A tryptophan lies in a loop at the heart of this site, a broad aromatic surface with charged residues of both signs close by. What kind of binder suits such a place? The target is peptide-methionine (R)-S-oxide reductase from Plakobranchidae, an enzyme that repairs oxidized methionine. The binder is a small protein of 64 residues that meets it with two helices. Every structure and every outcome below is computed by a prediction model, and none has been tested at the bench.

Target sequence: MGDMHSQEVNGLADTTQEARPGKITKTDAEWKQTLTPEQYSVCRRQGTERAFTGVLLDNKKKGVYICAACHTELFSSSAKFDSGSGWPSFYDVLKDKDVSKLPAVDIRQDISHGMRRTEVLCGKCGSHLGHVFNDGPNPTGLRYCINSVSLGFKEGGSSGGSTSGN

Starting design: QNRFEQRARRAMEDMLDYFGNQLETADGDDGPEVRRRLREEFKEDMRRLREYRERRRRELEAQQ

Folding the sequences together gives this model.
Amino acid sequence: MGDMHSQEVNGLADTTQEARPGKITKTDAEWKQTLTPEQYSVCRRQGTERAFTGVLLDNKKKGVYICAACHTELFSSSAKFDSGSGWPSFYDVLKDKDVSKLPAVDIRQDISHGMRRTEVLCGKCGSHLGHVFNDGPNPTGLRYCINSVSLGFKEGGSSGGSTSGN
Amino acid sequence: QNRFEQRARRAMEDMLDYFGNQLETADGDDGPEVRRRLREEFKEDMRRLREYRERRRRELEAQQ
């Protein structure tokens, strides 16, 4: 009860209207040309992949998870954990490359199907990724529950060496 | 623990999201067969979730 209320009120209610440089805009037809039907359904139509079916669910390789639609870097493998939910789970998110104070994702309230959830979207292209919950592990207590089909993966330190300590 | 139980409930909610979307896109003459298949898939997914949670609970108890 109270664990979700505080986050929704104080900082995670809706960030989709904040300006950020480098937003990516394509027509619906252009997205359909570059995405698989399942990617399009999830990323552009707010669908959810079936639990336990994602190719990245059990991925243990070190690297960076990127938006399937626009390739923005979203999550580090170092934040991935096994939640048992049937979807990839991360306890933290990368920062926006152009505005380091902003996370790479946006959030907004989702009151669909009689459920209150916090939707997670790619900050650059607005693709639906999944939802975030306050039932995650330390240090953040957050669980970003993300559709595998909304992600691609770049193995290794493919983030261009942006941090020497990586 | 409480987080473990919350994750299971929320996973079920996300599963219902998937199956609801499948119902919206599954119309036509095959409606009854599609609903039957989706029910079977939902039961299978719930079984996998329960099995995972039972295994994890036993692992946590063994760490005491």

The tryptophan is the target's Trp87. In the starting design, the binder's Asp14 lies against it and also forms a salt bridge with the target's Arg117. Elsewhere on helix 1, the binder's Arg10 pairs with the target's Asp135, while on helix 2 the binder's Glu41 and Asp45 pair with the target's Arg50. Which changes improve on this?

## Gly20Met+Leu49His

What happens when helix 1 gains a long, greasy side chain at position 20, while helix 2 swaps a greasy one for a polar ring at position 49?

Prediction: predicted affinity decreases, so the starting design stays the best so far. Gly20 has no steady contact with the target, and Met20 only grazes the target's His113. Leu49 lies at the edge of the target's Phe52 and Gly84, and His49 keeps just a faint touch on Gly84. Perhaps neither new side chain finds enough surface to repay the swap, but the two effects cannot be separated.

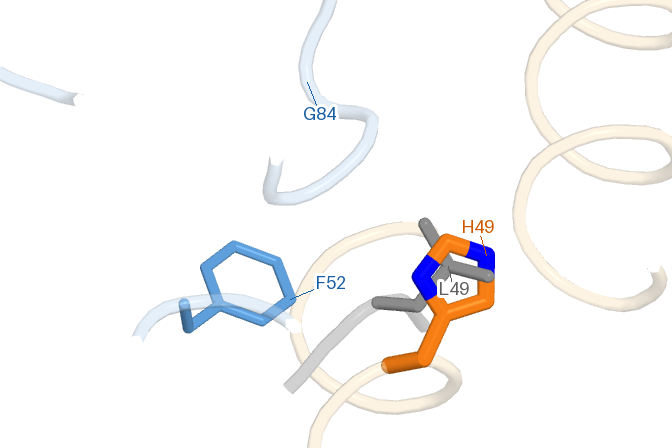
Close-up of Leu49His near the target's Phe52 and Gly84, with the old side chain in gray, the new one in orange and the target's residues in blue. These views use one predicted model apiece and draw its polar contacts as dashes; the text goes by what most predictions agree on, which may be fewer bonds.

## Tyr52Asn

On helix 2, can a small amide do the job of a large aromatic ring?

Prediction: predicted affinity increases by a large margin, and this becomes the best design so far. Tyr52 rests on the target's Asp82 and Gly84; Asn52 keeps only the Gly84 contact. Nearby, the binder's Arg55 gains a salt bridge with Asp82. One inference is that a compact polar side chain fits better beside this loop than a bulky ring does.

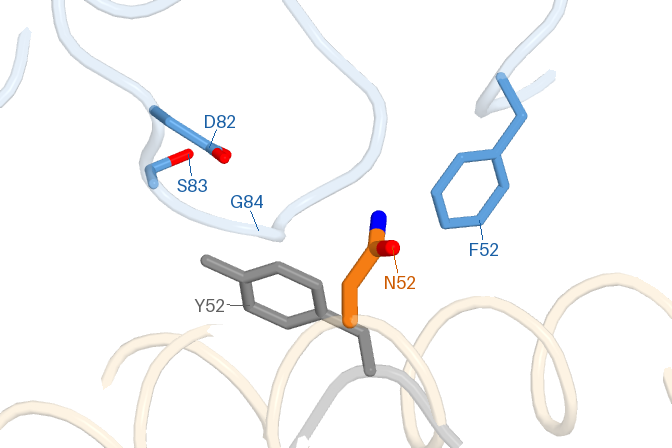
Close-up of Tyr52Asn with the target's Phe52, Asp82, Ser83 and Gly84.

## Asp17Asn+Arg48Tyr

Now take the charge off position 17 on helix 1, and put a ring in place of a positive charge at position 48 on helix 2. Does the design hold up?

Prediction: it does not, and predicted affinity decreases sharply. The change is not kept. Asn17 still hydrogen-bonds to the target's His113, but the salt bridge from Asp17 to the target's Arg117 is gone. Tyr48 stays against the target's Phe52, as Arg48 did. The lost charge pairing is a likely contributor, though the paired changes leave the blame shared.

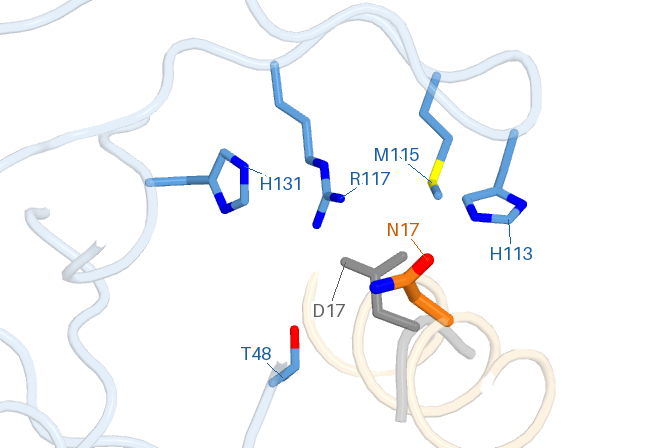
Close-up of Asp17Asn with the target's Thr48, His113, Met115, Arg117 and His131.

## Tyr18Asn

An amide replaces a tyrosine again, this time on helix 1. Does position 18 respond as position 52 does?

Prediction: the response is the opposite, with a large decrease in predicted affinity, and the best design so far is unchanged. Tyr18 lies across the target's Glu49 and Arg50, whereas Asn18 makes only slight contact there and with Thr48. The short side chain probably cannot cover the surface that the ring covers.

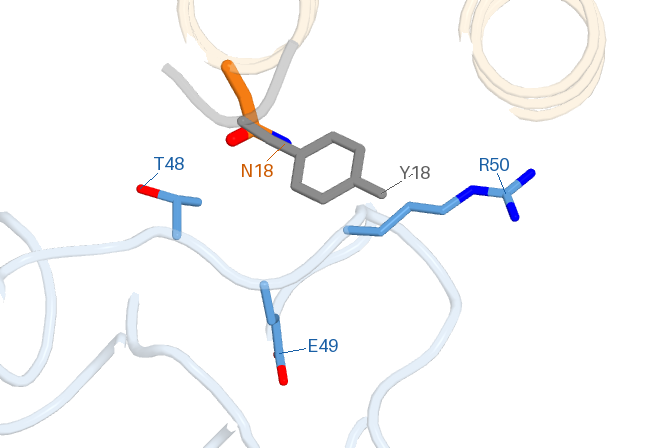
Close-up of Tyr18Asn with the target's Thr48, Glu49 and Arg50.

## Arg7Asp+Met15Tyr

What if helix 1 has its charge reversed at position 7 and takes on a bulky ring at position 15?

Prediction: predicted affinity decreases sharply, and the model no longer places the binder with any confidence, so there are no new contacts to interpret. The change is dropped. Before it, Arg7 sits against the target's Asp135 and hydrogen-bonds to its backbone, despite the nearby positive charge of the target's Arg143. Met15 lies on the target's Ala51 and Trp87. An aspartate facing Asp135 would probably be repelled, but Met15Tyr may matter just as much.

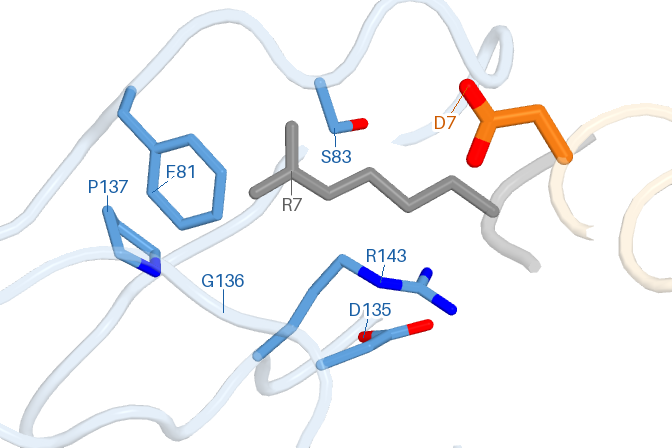
Close-up of Arg7Asp with the target's Phe81, Ser83, Asp135, Gly136, Pro137 and Arg143.

## Leu49His

Here is the histidine at position 49 again, now alone and on a design that carries Asn52. Is it tolerated?

Prediction: no, predicted affinity decreases by a large margin, and Leu49 stays. Leu49 touches the target's Ser85, while His49 has no lasting contact with the target. The binder's Met15 also loses its hold on Ala51 and Trp87, even as the binder's Glu44 gains a salt bridge with the target's Arg50. A polar ring seems a poor replacement for leucine here.

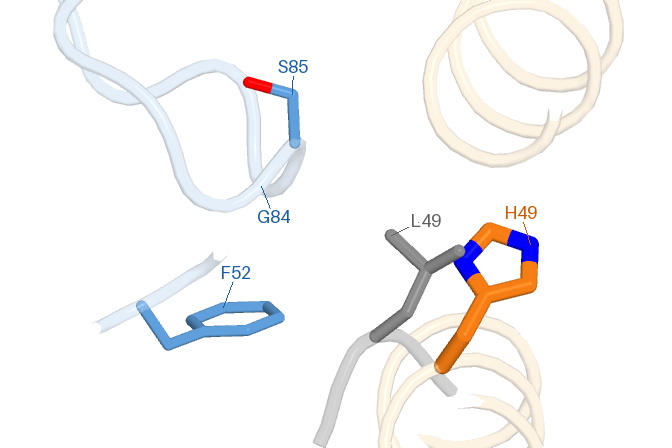
Close-up of Leu49His with the target's Phe52, Gly84 and Ser85.

## Arg10Leu

Does position 10 on helix 1 need its charge, or is a greasy side chain enough?

Prediction: predicted affinity decreases, though not drastically, and the best design so far keeps Arg10. Both side chains lie against the target's Phe133. Only the arginine also hydrogen-bonds to the target's Asn134 and forms a salt bridge with the target's Asp135. Losing those polar partners is the likely cost.

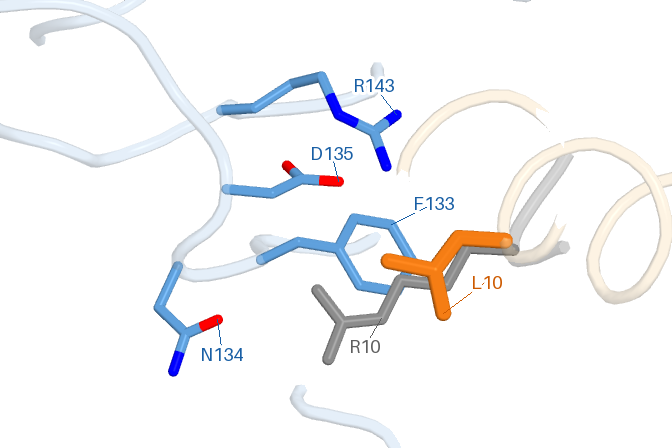
Close-up of Arg10Leu with the target's Phe133, Asn134, Asp135 and Arg143.

## Leu49Phe

If a polar ring is unwelcome at position 49, what about a greasy one?

Prediction: this too brings a large decrease in predicted affinity, and the change is not carried forward. Phe49 leaves the target's Ser85 and just brushes Phe52 and Gly84. Since both rings fail here in the model, the ring shape may be the problem more than polarity.

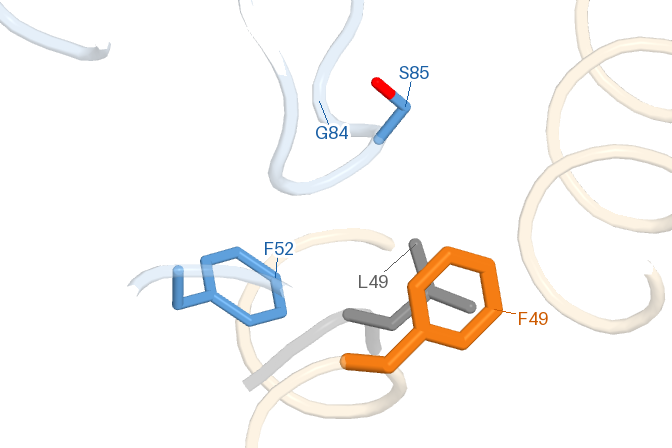
Close-up of Leu49Phe with the target's Phe52, Gly84 and Ser85.

## Arg10Glu+Asp17Pro

What follows when position 10 flips from positive to negative and position 17, also on helix 1, becomes a proline?

Prediction: predicted affinity decreases sharply, leaving the best design so far in place. Glu10 finds a salt bridge with the target's Arg143 but sits near the like charge of Asp135, and the contacts with Phe133 and Asn134 disappear. Pro17 touches the target's His113 and Met115 without the hydrogen bond to His113 or the salt bridge to Arg117. Proline also tends to disrupt helices, so either change could be responsible.

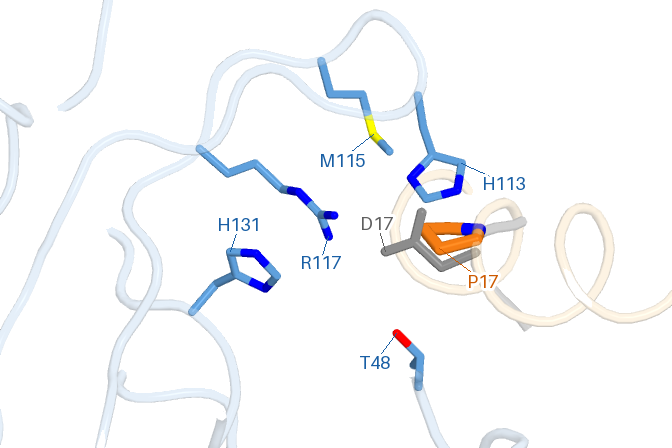
Close-up of Asp17Pro with the target's Thr48, His113, Met115, Arg117 and His131.

## Tyr18Leu

Asparagine is small and polar; leucine is greasy and larger. Can it stand in for Tyr18?

Prediction: it cannot, and the drop in predicted affinity is again large. Tyr18 is retained. Leu18 shifts to the target's Thr48 and gives up Glu49 and Arg50. Several new contacts elsewhere on helix 1, including Asp17 with Met115, do not make up for this. The aromatic ring itself appears to be what matters.

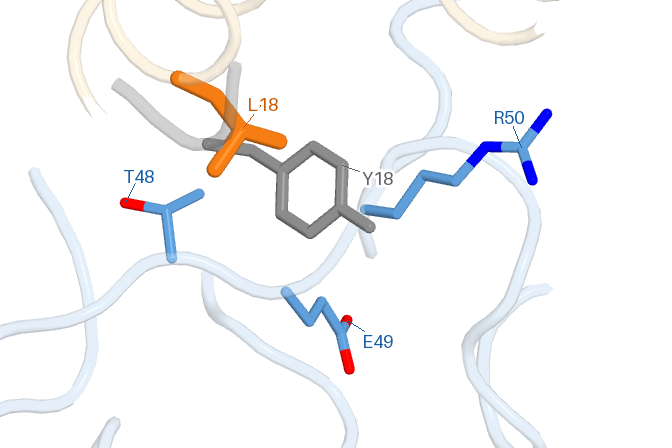
Close-up of Tyr18Leu with the target's Thr48, Glu49 and Arg50.

## Arg10Met+Arg48Met

Suppose two arginines, one on each helix, both become methionine. How much does the design lose?

Prediction: a great deal, as predicted affinity decreases sharply and the change is set aside. Met10 still covers the target's Phe133 but loses Asn134 and Asp135. Met48 remains on the target's Phe52, just as Arg48 does. The loss of polar partners at position 10 is the clearer explanation, although the pair is never split.

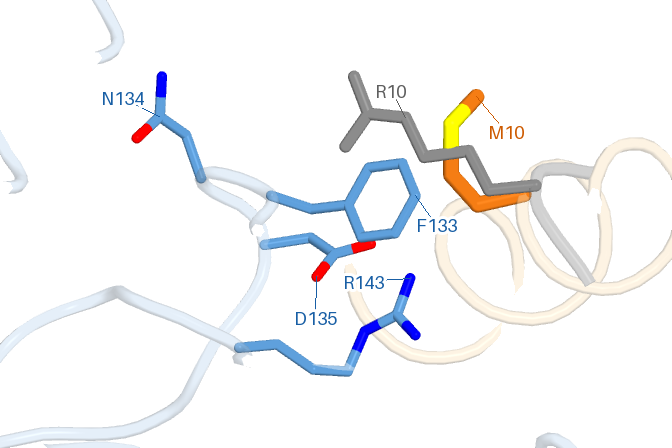
Close-up of Arg10Met with the target's Phe133, Asn134, Asp135 and Arg143.

## Arg55Leu

Arg55 on helix 2 gains its salt bridge when Asn52 arrives. Does the design depend on it?

Prediction: apparently not, because predicted affinity stays about level, and the best design so far keeps Arg55. Leu55 has no steady contact with the target, so the salt bridge with Asp82 is simply gone. The binder's Glu59 also moves away from the like charge of Asp82, which may offset the loss.

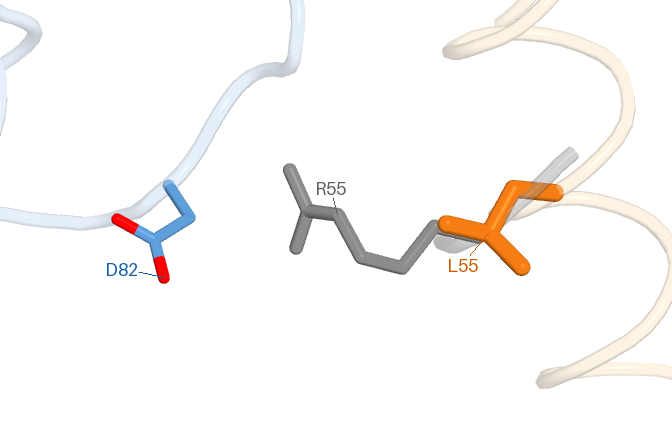
Close-up of Arg55Leu with the target's Asp82.

## Glu41Asn

What does helix 2 lose if the glutamate at position 41 becomes a neutral amide?

Prediction: predicted affinity decreases, and Glu41 remains. Asn41 still touches the target's Arg50 but cannot form the salt bridge that Glu41 makes with it. Farther along helix 2, Leu49, Asn52 and Arg55 also lose contacts. The missing negative charge beside an arginine is a reasonable, if partial, explanation.

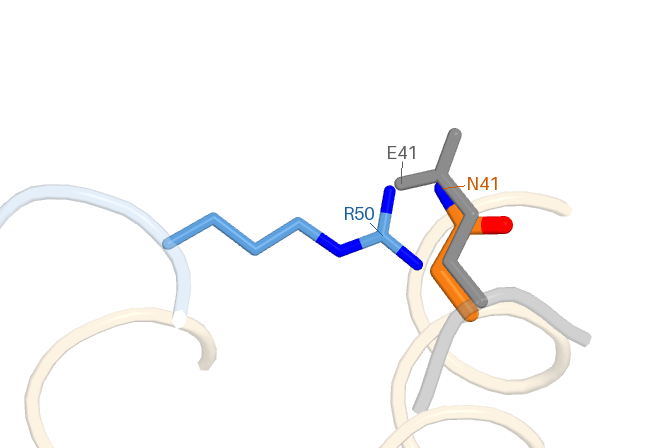
Close-up of Glu41Asn with the target's Arg50.

## Asp14Glu+Glu41Leu

Lengthen the acid at position 14 on helix 1, and remove the one at position 41 entirely. Do these changes help or hurt?

Prediction: neither, to any clear degree. Predicted affinity is roughly unchanged, and the best design so far stands. Glu14 keeps Trp87 and the salt bridge with Arg117, and adds a hydrogen bond to the target's His131. Leu41 loses its charge pairing with Arg50, but the binder's Glu44 takes it up. That substitution may cushion the loss, even though Arg10 gives up Asn134 and Asp135.

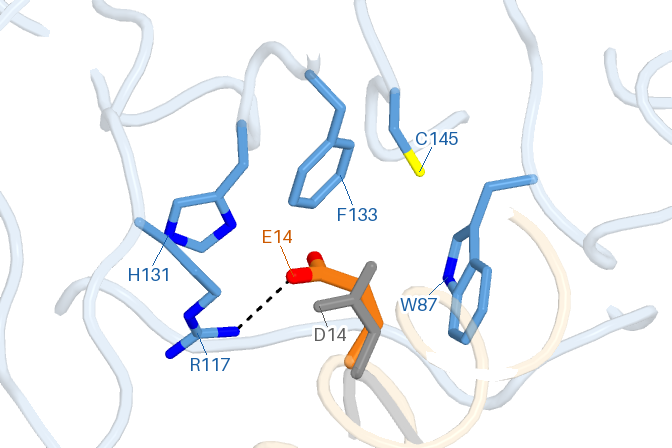
Close-up of Asp14Glu with the target's Trp87, Arg117, His131, Phe133 and Cys145.

## Gln6Lys

Would a positive charge at position 6 on helix 1 do better than a neutral amide?

Prediction: predicted affinity hardly moves, and Gln6 stays. Gln6 rests against the target's Asp135, but Lys6 makes only marginal contact and forms no salt bridge with it. Asn52 and Arg55 also lose their contacts with Gly84 and Asp82. The contacts alone do not explain why the result holds level.

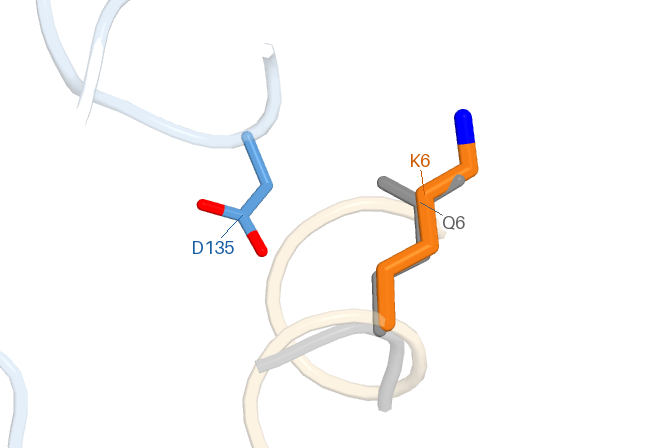
Close-up of Gln6Lys with the target's Asp135.

## Met15Ile+Arg56Lys

Two conservative swaps come together: one greasy side chain for another on helix 1, and one positive charge for another on helix 2. Is anything gained?

Prediction: yes, predicted affinity increases, and this becomes the best design so far. Ile15 keeps the contacts with Ala51 and Trp87. Lys56 keeps the hydrogen bond to the backbone of Asp82 while losing some side-chain contact with it. Asp17 now reaches Met115, and Asn52 hydrogen-bonds to the backbone of Gly84. Preserving the character of both side chains may help, but the credit cannot be divided.

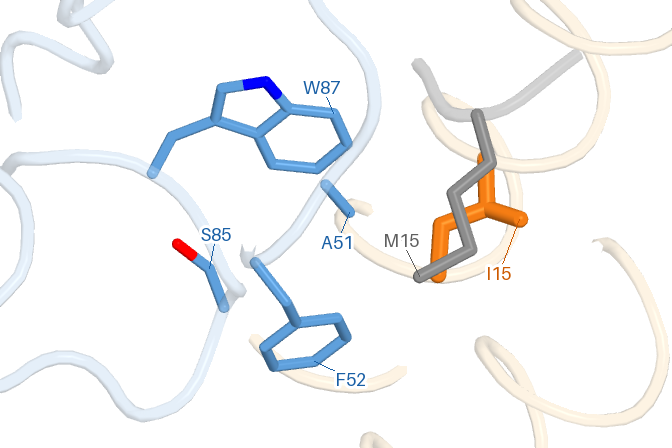
Close-up of Met15Ile with the target's Ala51, Phe52, Ser85 and Trp87.

## What this target wants

The best design overall is this last one, which carries Tyr52Asn, Met15Ile and Arg56Lys. Its predicted affinity is far higher than that of the starting design.

Best design: QNRFEQRARRAMEDILDYFGNQLETADGDDGPEVRRRLREEFKEDMRRLRENRERKRRELEAQQ

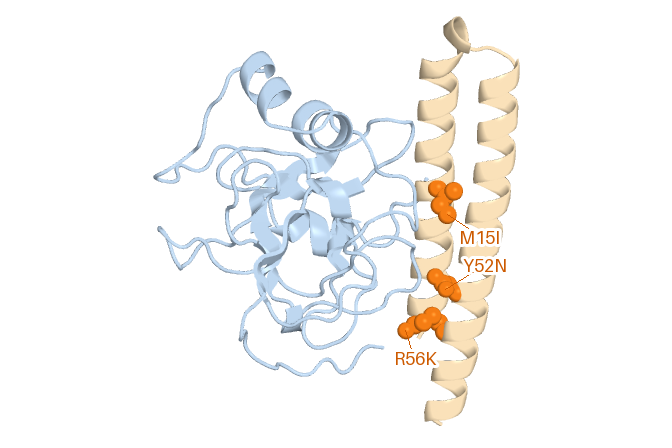
The whole final complex, target in pale blue and binder in pale orange, with the side chains that differ from the start as orange spheres.

So what do the predictions favor? On helix 1, they most clearly favor a tyrosine at position 18, over the target's Glu49 and Arg50; neither a small amide nor a greasy chain replaces it. Position 10 favors arginine, which covers Phe133 and pairs with Asp135, though one design that loses that pairing holds level. An acid at position 17, facing His113 and Arg117, looks valuable, but its replacements are only tried alongside other changes. Beside Trp87, position 14 accepts either acid, and position 15 appears to suit a greasy side chain without a ring, again with the doubt that paired changes bring.

On helix 2, position 52 favors a compact asparagine near Gly84, and position 49 favors leucine over either ring tried. A negative charge facing Arg50 seems useful at position 41, yet a neighboring acid may cover for it. The salt bridge from position 55 to Asp82 looks dispensable.

What should a designer avoid? The predictions warn against bulky rings near Gly84 and Ser85, and against trimming Tyr18. They also suggest caution with negative charge near Asp135 and with the loss of the acid that faces Arg117.